The target is a maltose/galactoside acetyltransferase domain-containing protein from Actinomycetes.

Target sequence: MYVRTPEFARHAERIAEVTDATSRLNVLPFSDSEGRAELLSVVFGGPLPESVTIYPPFFTEYGLNTTFGERVFVNQGCTFMDKGGIRIGDRVMIAPKVSLITGGHPLPLAERREYLSFAPVVIEDDVWIGTAAVVTQGVTIGAGSVVAAGAVVTRDVPAGTVVAGVPARVIKTAG

Starting binder: SSSSSSDAVARAAAAVRELSRLYQELQRLRAKGEAKSPEGREVFRKMQEVFAKNWGITDPKEVQEIMGVDMDAN

Folding the sequences together gives this model.
Amino acid sequence: MYVRTPEFARHAERIAEVTDATSRLNVLPFSDSEGRAELLSVVFGGPLPESVTIYPPFFTEYGLNTTFGERVFVNQGCTFMDKGGIRIGDRVMIAPKVSLITGGHPLPLAERREYLSFAPVVIEDDVWIGTAAVVTQGVTIGAGSVVAAGAVVTRDVPAGTVVAGVPARVIKTAG
Amino acid sequence: SSSSSSDAVARAAAAVRELSRLYQELQRLRAKGEAKSPEGREVFRKMQEVFAKNWGITDPKEVQEIMGVDMDAN
Repeated sequence: MYVRTPEFARHAERIAEVTDATSRLNVLPFSDSEGRAELLSVVFGGPLPESVTIYPPFFTEYGLNTTFGERVFVNQGCTFMDKGGIRIGDRVMIAPKVSLITGGHPLPLAERREYLSFAPVVIEDDVWIGTAAVVTQGVTIGAGSVVAAGAVVTRDVPAGTVVAGVPARVIKTAG
Repeated sequence: SSSSSSDAVARAAAAVRELSRLYQELQRLRAKGEAKSPEGREVFRKMQEVFAKNWGITDPKEVQEIMGVDMDAN
């Protein structure tokens, strides 16, 4: 997405809207369940599935490119940079301070301020993502996998595996 | 073959669901200052069993690092 375009300007307007909504969400008393639901509906462009729980503070740049399955839990302090798309399956558990990042700047200095690159993050069913893990653009985390606390996931995670470290590597496979 | 691999993934999926439940229980106990109580240590022991059964991870320190929990007696 090139920065000096009408498309980028429309995305910037949405970013401002969603940032206002999350700023309000993140200072709202947690006991105000109606207020939280209303603000989360603004953030995601519609009501969340009833079985999805998000504990504030929550941060996102767009919100409209995130989809949830059923029985998803998102703990405190998570960041979903979702312009490139985030798909979360069923029964996913996301621990505190997890970052799902779908966008980036090009590495060459001459290009770095000219455009943004995006690729989706996909979290399949029954994934556990540990505290403070980072998942980068274009990564799919396969079903039944465990991402250890503090891992930086830069490549696809095969189903049923445990990954850990920076960069994350498979340390065990199921079976 | 691929159905055998699918069975392993299904077992791993069930293991993750159990780890999620156990983690939430441990956090409930932590909020009461009881994470290192006998009850909290039993919850952690169950986490260790899940990792050992499904991934062959038997070192309690490794389970703590993966789950991001502190259960050391020190």

None of these binders has been made or tested; all structures and binding effects are computed.

## Variant 1

How does a binder with isoleucine in place of Trp55 and leucine in place of Ile66 compare with the starting baseline?

Result: Its predicted affinity falls far short. In the baseline, Trp55 touches target Val146, Val162 and Lys172 through Ala174 and hydrogen-bonds to the Gly160 backbone. Isoleucine's side chain cannot make that bond, which may matter, but the variant cannot be placed reliably.

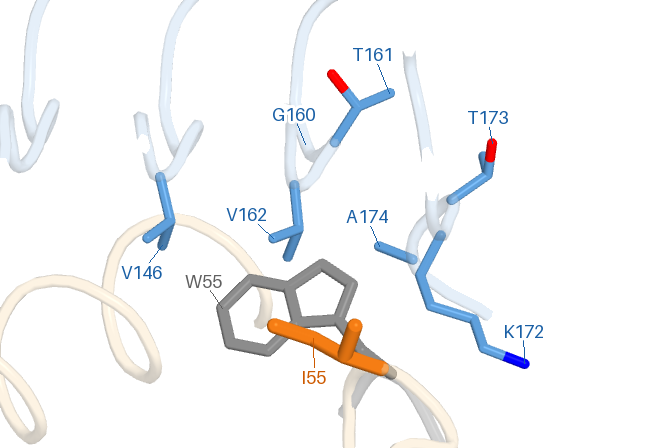
Isoleucine (orange) in place of Trp55 (gray), overlaid on the earlier pose near target Val146, Gly160 and Val162 (blue). Here and below, any dashes link polar atoms that lie close in one sampled model; the discussion ignores those that don't recur across predictions.

## Variant 2

What happens to affinity with phenylalanine in place of Val16 and tyrosine in place of Gly68?

Result: Predicted affinity falls sharply. Val16, on the first helix, nestles against target Asp126, Val127, Trp128 and Gly144, while loop residue Gly68 grazes target Ala149. Either ring might crowd the interface, though no dependable pose emerges.

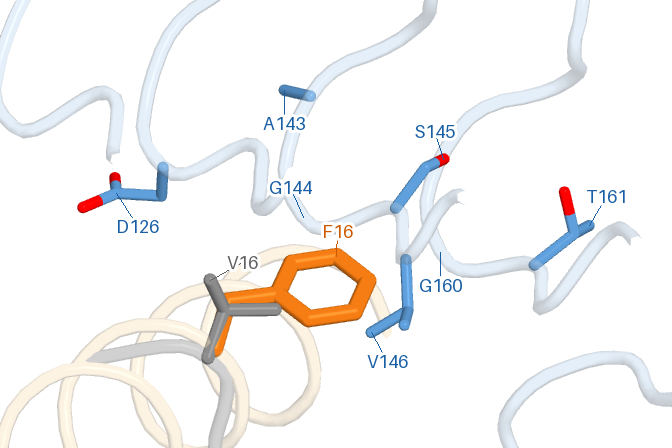
Phenylalanine in place of Val16, overlaid on the earlier pose near target Asp126 and Gly144.

## Variant 3

True or false: leucine in place of Val9 and tyrosine in place of Ser20 leave binding about equal?

Result: False; predicted binding is weaker. Tyr20 keeps target Met93 and adds Phe73 and Trp128, but Leu9 loses target Ala143. Binder Ala12 and Gln24 also lose contacts, suggesting that the added bulk shifts the first helix.

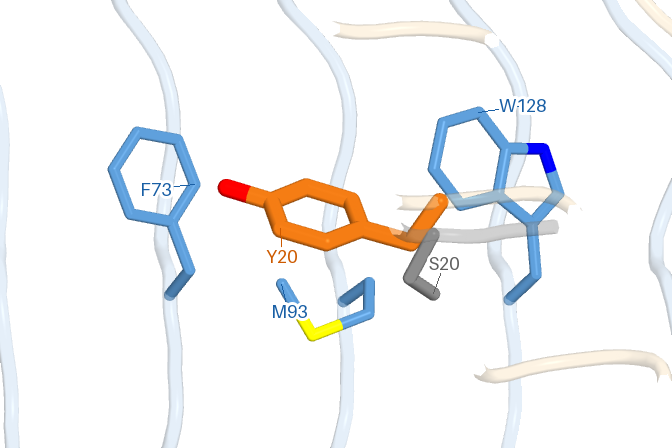
Tyrosine in place of Ser20, with target Phe73, Met93 and Trp128.

## Variant 4

Which way does affinity move with arginine in place of Ala13 and alanine in place of Leu19?

Result: It is predicted to stay about level, so neither change is kept. Arg13 forms salt bridges with target Asp125 and Asp126 but approaches the target's positive Arg91. That repulsion, or trimming Leu19 at the interface's edge, may offset any gain.

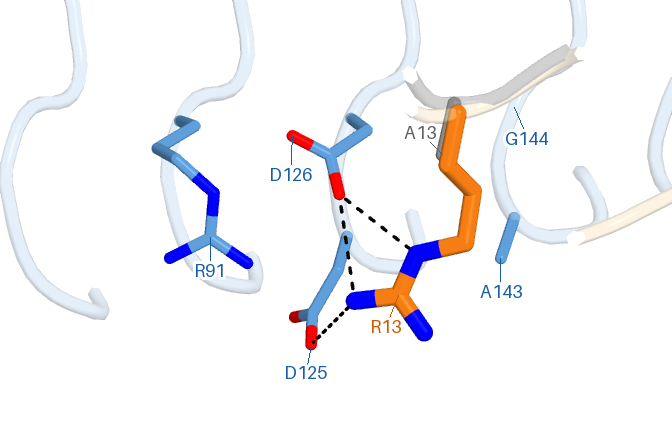
Arginine in place of Ala13, with target Arg91, Asp125 and Asp126.

## Variant 5

How does serine in place of Ile57, with glutamine in place of Met67, compare with the baseline?

Result: Predicted binding is far weaker. In the baseline, Ile57 rests on target Lys172 and Met67 on target Trp128. Polar replacements probably sacrifice this hydrophobic packing, though the variant's position is uncertain.

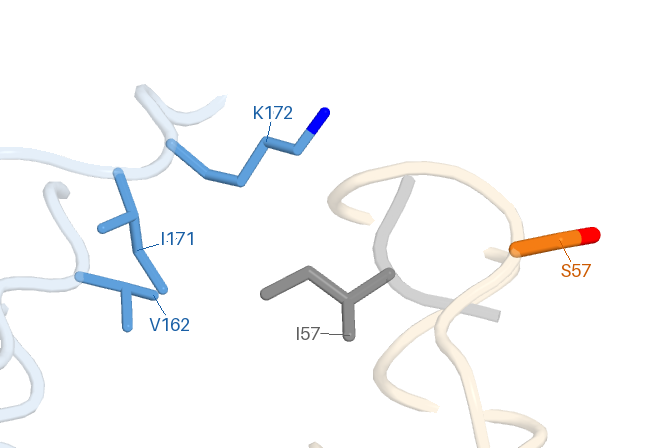
Serine in place of Ile57, overlaid on the earlier pose near target Val162 and Lys172.

## Variant 6

What happens with glycine in place of Ala12 and leucine in place of Ile66?

Result: Predicted affinity drops steeply. Originally, Ala12 meets target Gly160, and Ile66, on the third helix, meets target Ala148 and Val162. Glycine may loosen the first helix and leucine may fit differently, but there is no trustworthy pose to check.

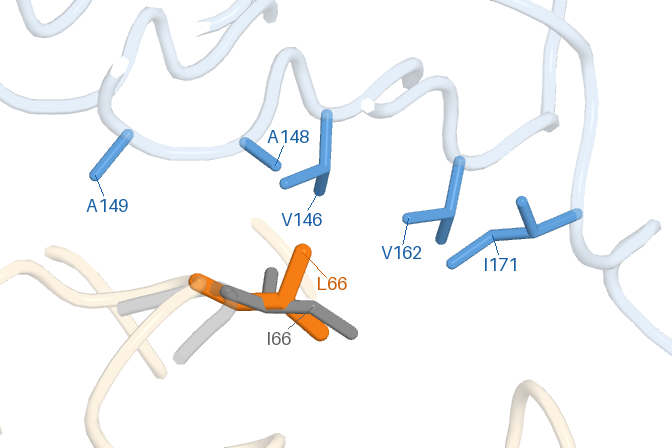
Leucine in place of Ile66, with target Ala148, Ala149 and Val162.

## Variant 7

True or false: with asparagine in place of Ala8 and alanine in place of Arg17, the variant matches the baseline?

Result: False; it is predicted to bind far worse. Asn8 settles against target Ala174, but Ala17 gives up arginine's packing on target Arg91 and salt bridge to Asp126. That loss plausibly dominates.

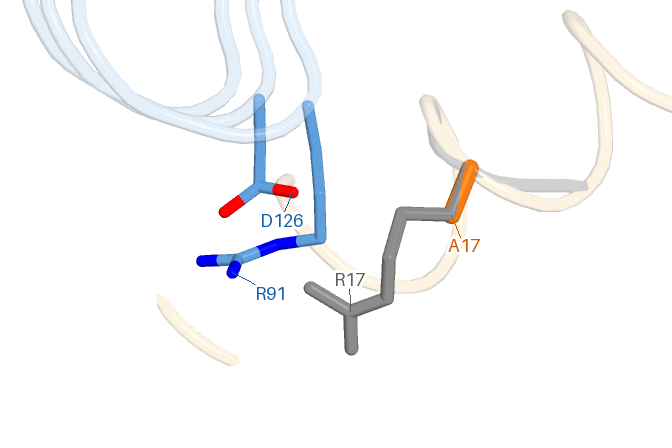
Alanine in place of Arg17, with target Arg91 and Asp126.

## Variant 8

Which way does affinity move with glutamate in place of Ser2 and alanine in place of Ser4?

Result: Upward in the prediction, and this becomes the baseline. Neither serine in the binder's opening loop holds a lasting contact. Now Ala4 lies against target Ala174 and Glu2 brushes target Pro158, Thr161 and Thr173, perhaps together anchoring a loose end.

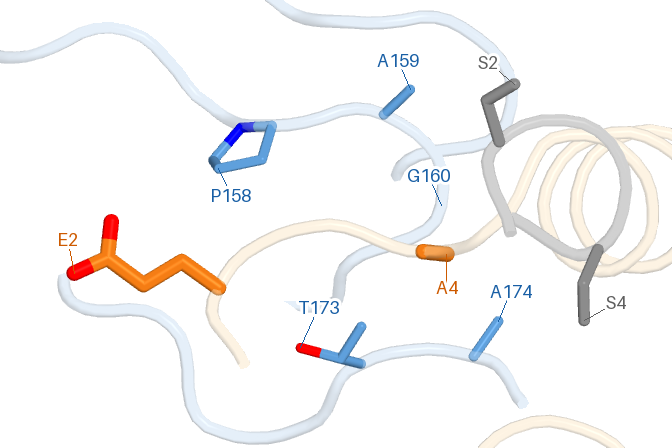
Glutamate and alanine in place of Ser2 and Ser4 near target Pro158, Thr173 and Ala174, with the old binder overlaid on the new pose.

## Variant 9

How does threonine in place of Ser20, with asparagine in place of Glu65, compare with the new baseline?

Result: It falls short in predicted affinity. Thr20 keeps target Met93 and adds Trp128, while position 65 still only skims target Ala149. The contacts do not explain the decline.

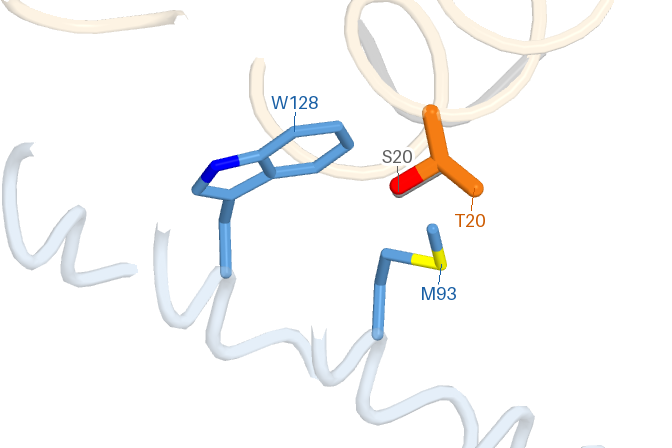
Threonine in place of Ser20, with target Met93 and Trp128.

## Variant 10

What happens with threonine in place of Val9 and tryptophan in place of Tyr23?

Result: Computed affinity falls a long way. Trp23 retains target Trp128 and adds Pro96, but Thr9 scarcely reaches target Ala143 and Ala159, where valine sits snugly. Binder Ala4 and Ile57 each lose a contact too. A hydroxyl may suit valine's nonpolar patch poorly.

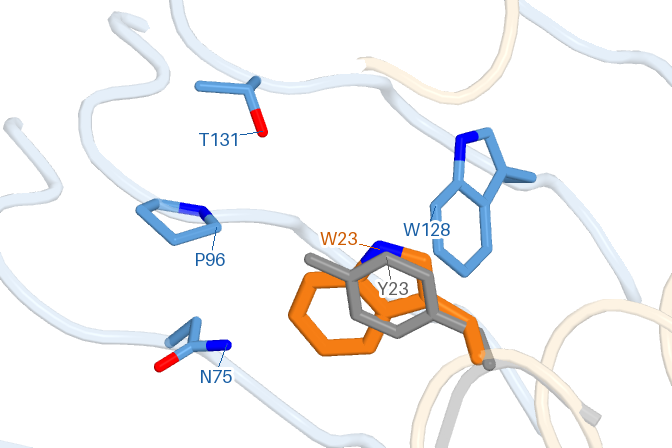
Tryptophan in place of Tyr23, with target Pro96 and Trp128.

## Variant 11

True or false: tyrosine in place of Ile57 and methionine in place of Ile66 leave binding about equal?

Result: False; predicted binding is much weaker. Both isoleucines press on target Val162 in the baseline, whereas the variant finds no convincing placement. Shape may matter here as well as hydrophobicity.

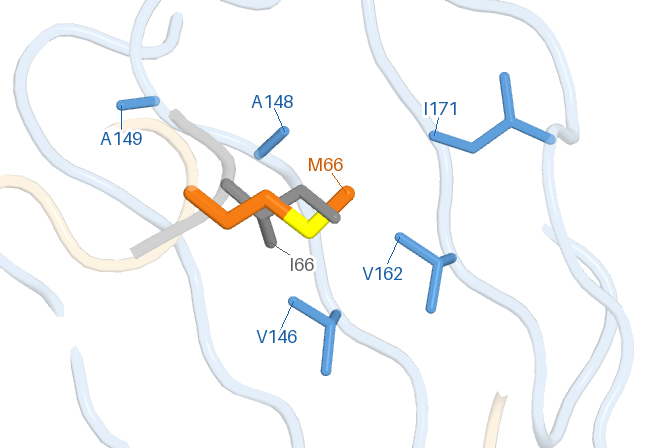
Methionine in place of Ile66, with target Ala148 and Val162.

## Variant 12

Which way does affinity move with serine in place of Ala8 and phenylalanine in place of Trp55?

Result: Downward, as modelled. Ser8 still touches target Ala174. Phe55, on the second helix, keeps target Val146, Val162 and Ala174 but loses Lys172, Thr173 and the Gly160 hydrogen bond. Its smaller ring, lacking tryptophan's NH, is a likely cause.

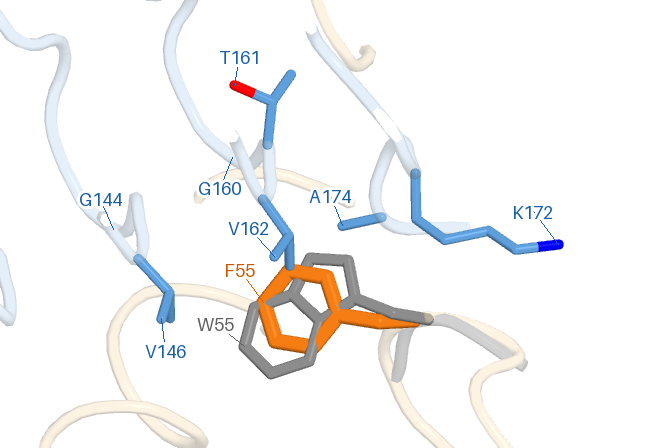
Phenylalanine in place of Trp55, with target Val146, Gly160, Val162 and Lys172.

## Variant 13

How does aspartate in place of Glu2, with tryptophan in place of Arg17, compare with the baseline?

Result: It trails far behind in predicted affinity. Asp2 gains packing on target Pro158 and a backbone hydrogen bond with Thr173. Trp17 lies against target Arg71 and Arg91 but forfeits the Asp126 salt bridge, which may outweigh those gains.

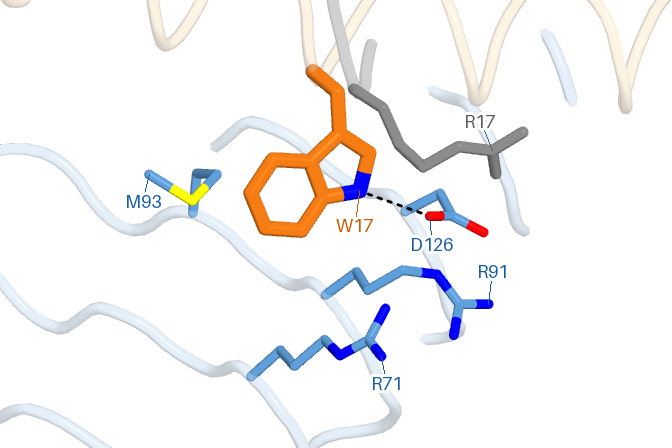
Tryptophan in place of Arg17, with target Arg71, Arg91 and Asp126.

## Variant 14

What happens with arginine in place of Ala13 and glutamate in place of Gln64?

Result: Predicted affinity rises, and both changes join the baseline. Where alanine meets only target Asp126, Arg13 forms salt bridges with Asp125 and Asp126 and touches Ala143 and Gly144. Position 64 has no stable contact before or after. The bridges probably help, but they bring no net gain in variant 4, so the accompanying changes seem to matter.

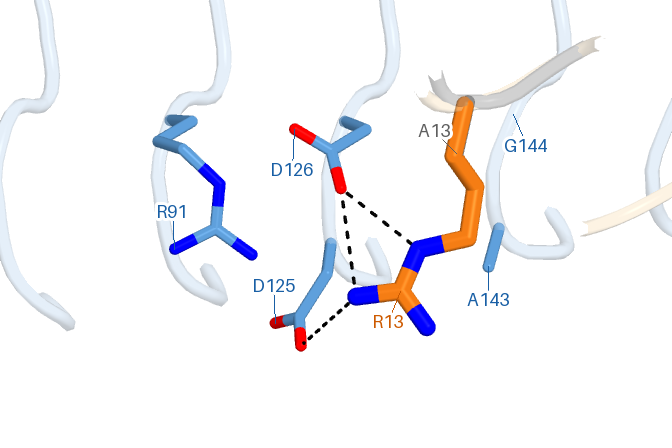
Arginine in place of Ala13, with target Asp125, Asp126, Ala143 and Gly144.

## Variant 15

True or false: with glutamine in place of Glu65 and leucine in place of Ile66, the variant matches the new baseline?

Result: False; it is expected to bind worse. Position 65 remains peripheral. Leu66 keeps target Ala148 and gains a backbone hydrogen bond with Trp128, but loses Val162 and the backbone pairing with Ala149. Leucine's different branching may unseat this segment.

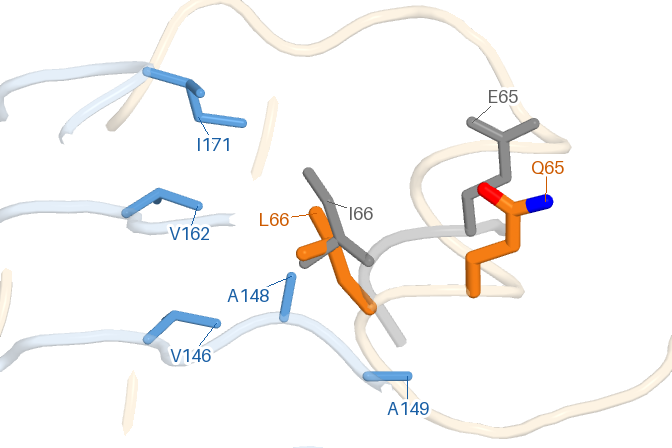
Glutamine and leucine in place of Glu65 and Ile66, with target Ala148, Ala149 and Val162.

## Variant 16

Which way does affinity move with glutamate in place of Arg17 and alanine in place of Arg30?

Result: Downward, by prediction. Glu17 forms a salt bridge with target Arg71 but puts negative charge beside Asp126, arginine's former partner. Position 30 has no lasting target contact either way, so the charge reversal is the likelier cause.

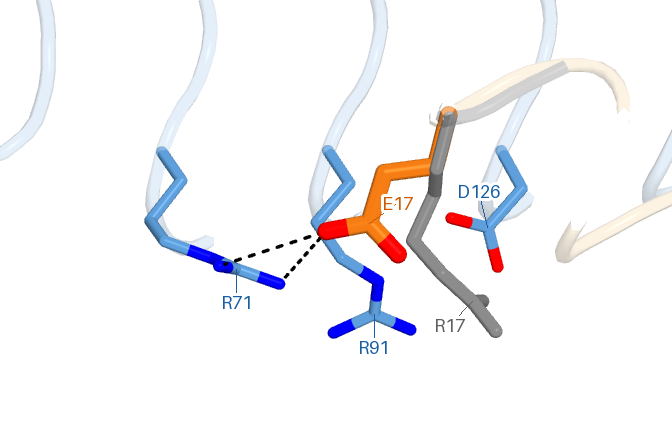
Glutamate in place of Arg17, with target Arg71, Arg91 and Asp126.

## What does this target want?

The best design by prediction is variant 14, which carries Glu2, Ala4, Arg13 and Glu64.

Final sequence: SESASSDAVARARAAVRELSRLYQELQRLRAKGEAKSPEGREVFRKMQEVFAKNWGITDPKEVEEIMGVDMDAN

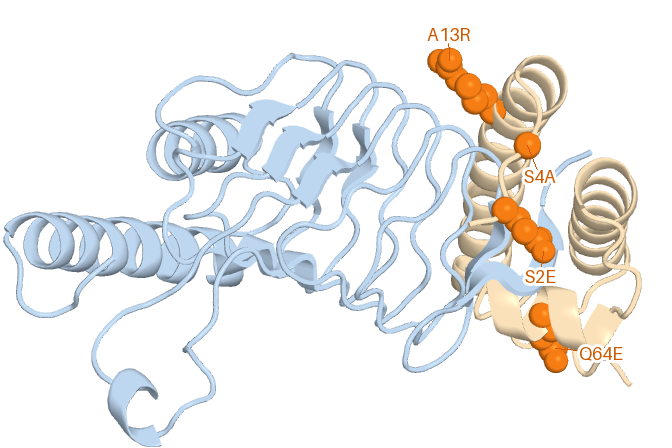
The final complex, with the target pale blue, the binder pale orange and the changed side chains as orange spheres.

The predictions favor a closely fitted hydrophobic core. Binder Trp55, Ile57 and Ile66 gather around target Val162, with tryptophan also bonding to the Gly160 backbone. Binder Val16, Tyr23 and Met67 cover target Trp128, while compact Val9 meets target Ala159 and small Ser20 meets target Met93.

They also favor arginines at binder positions 13 and 17, facing the target's acidic Asp125 and Asp126 patch, and binder Glu2 and Ala4 beside target Thr173 and Ala174.

Because every change comes paired, individual effects are inferences. Still, the predictions argue against removing Arg17, shrinking Trp55, reshaping either isoleucine, enlarging positions 16 and 20, or making hydrophobic contacts polar. Extra contacts alone do not ensure better predicted binding.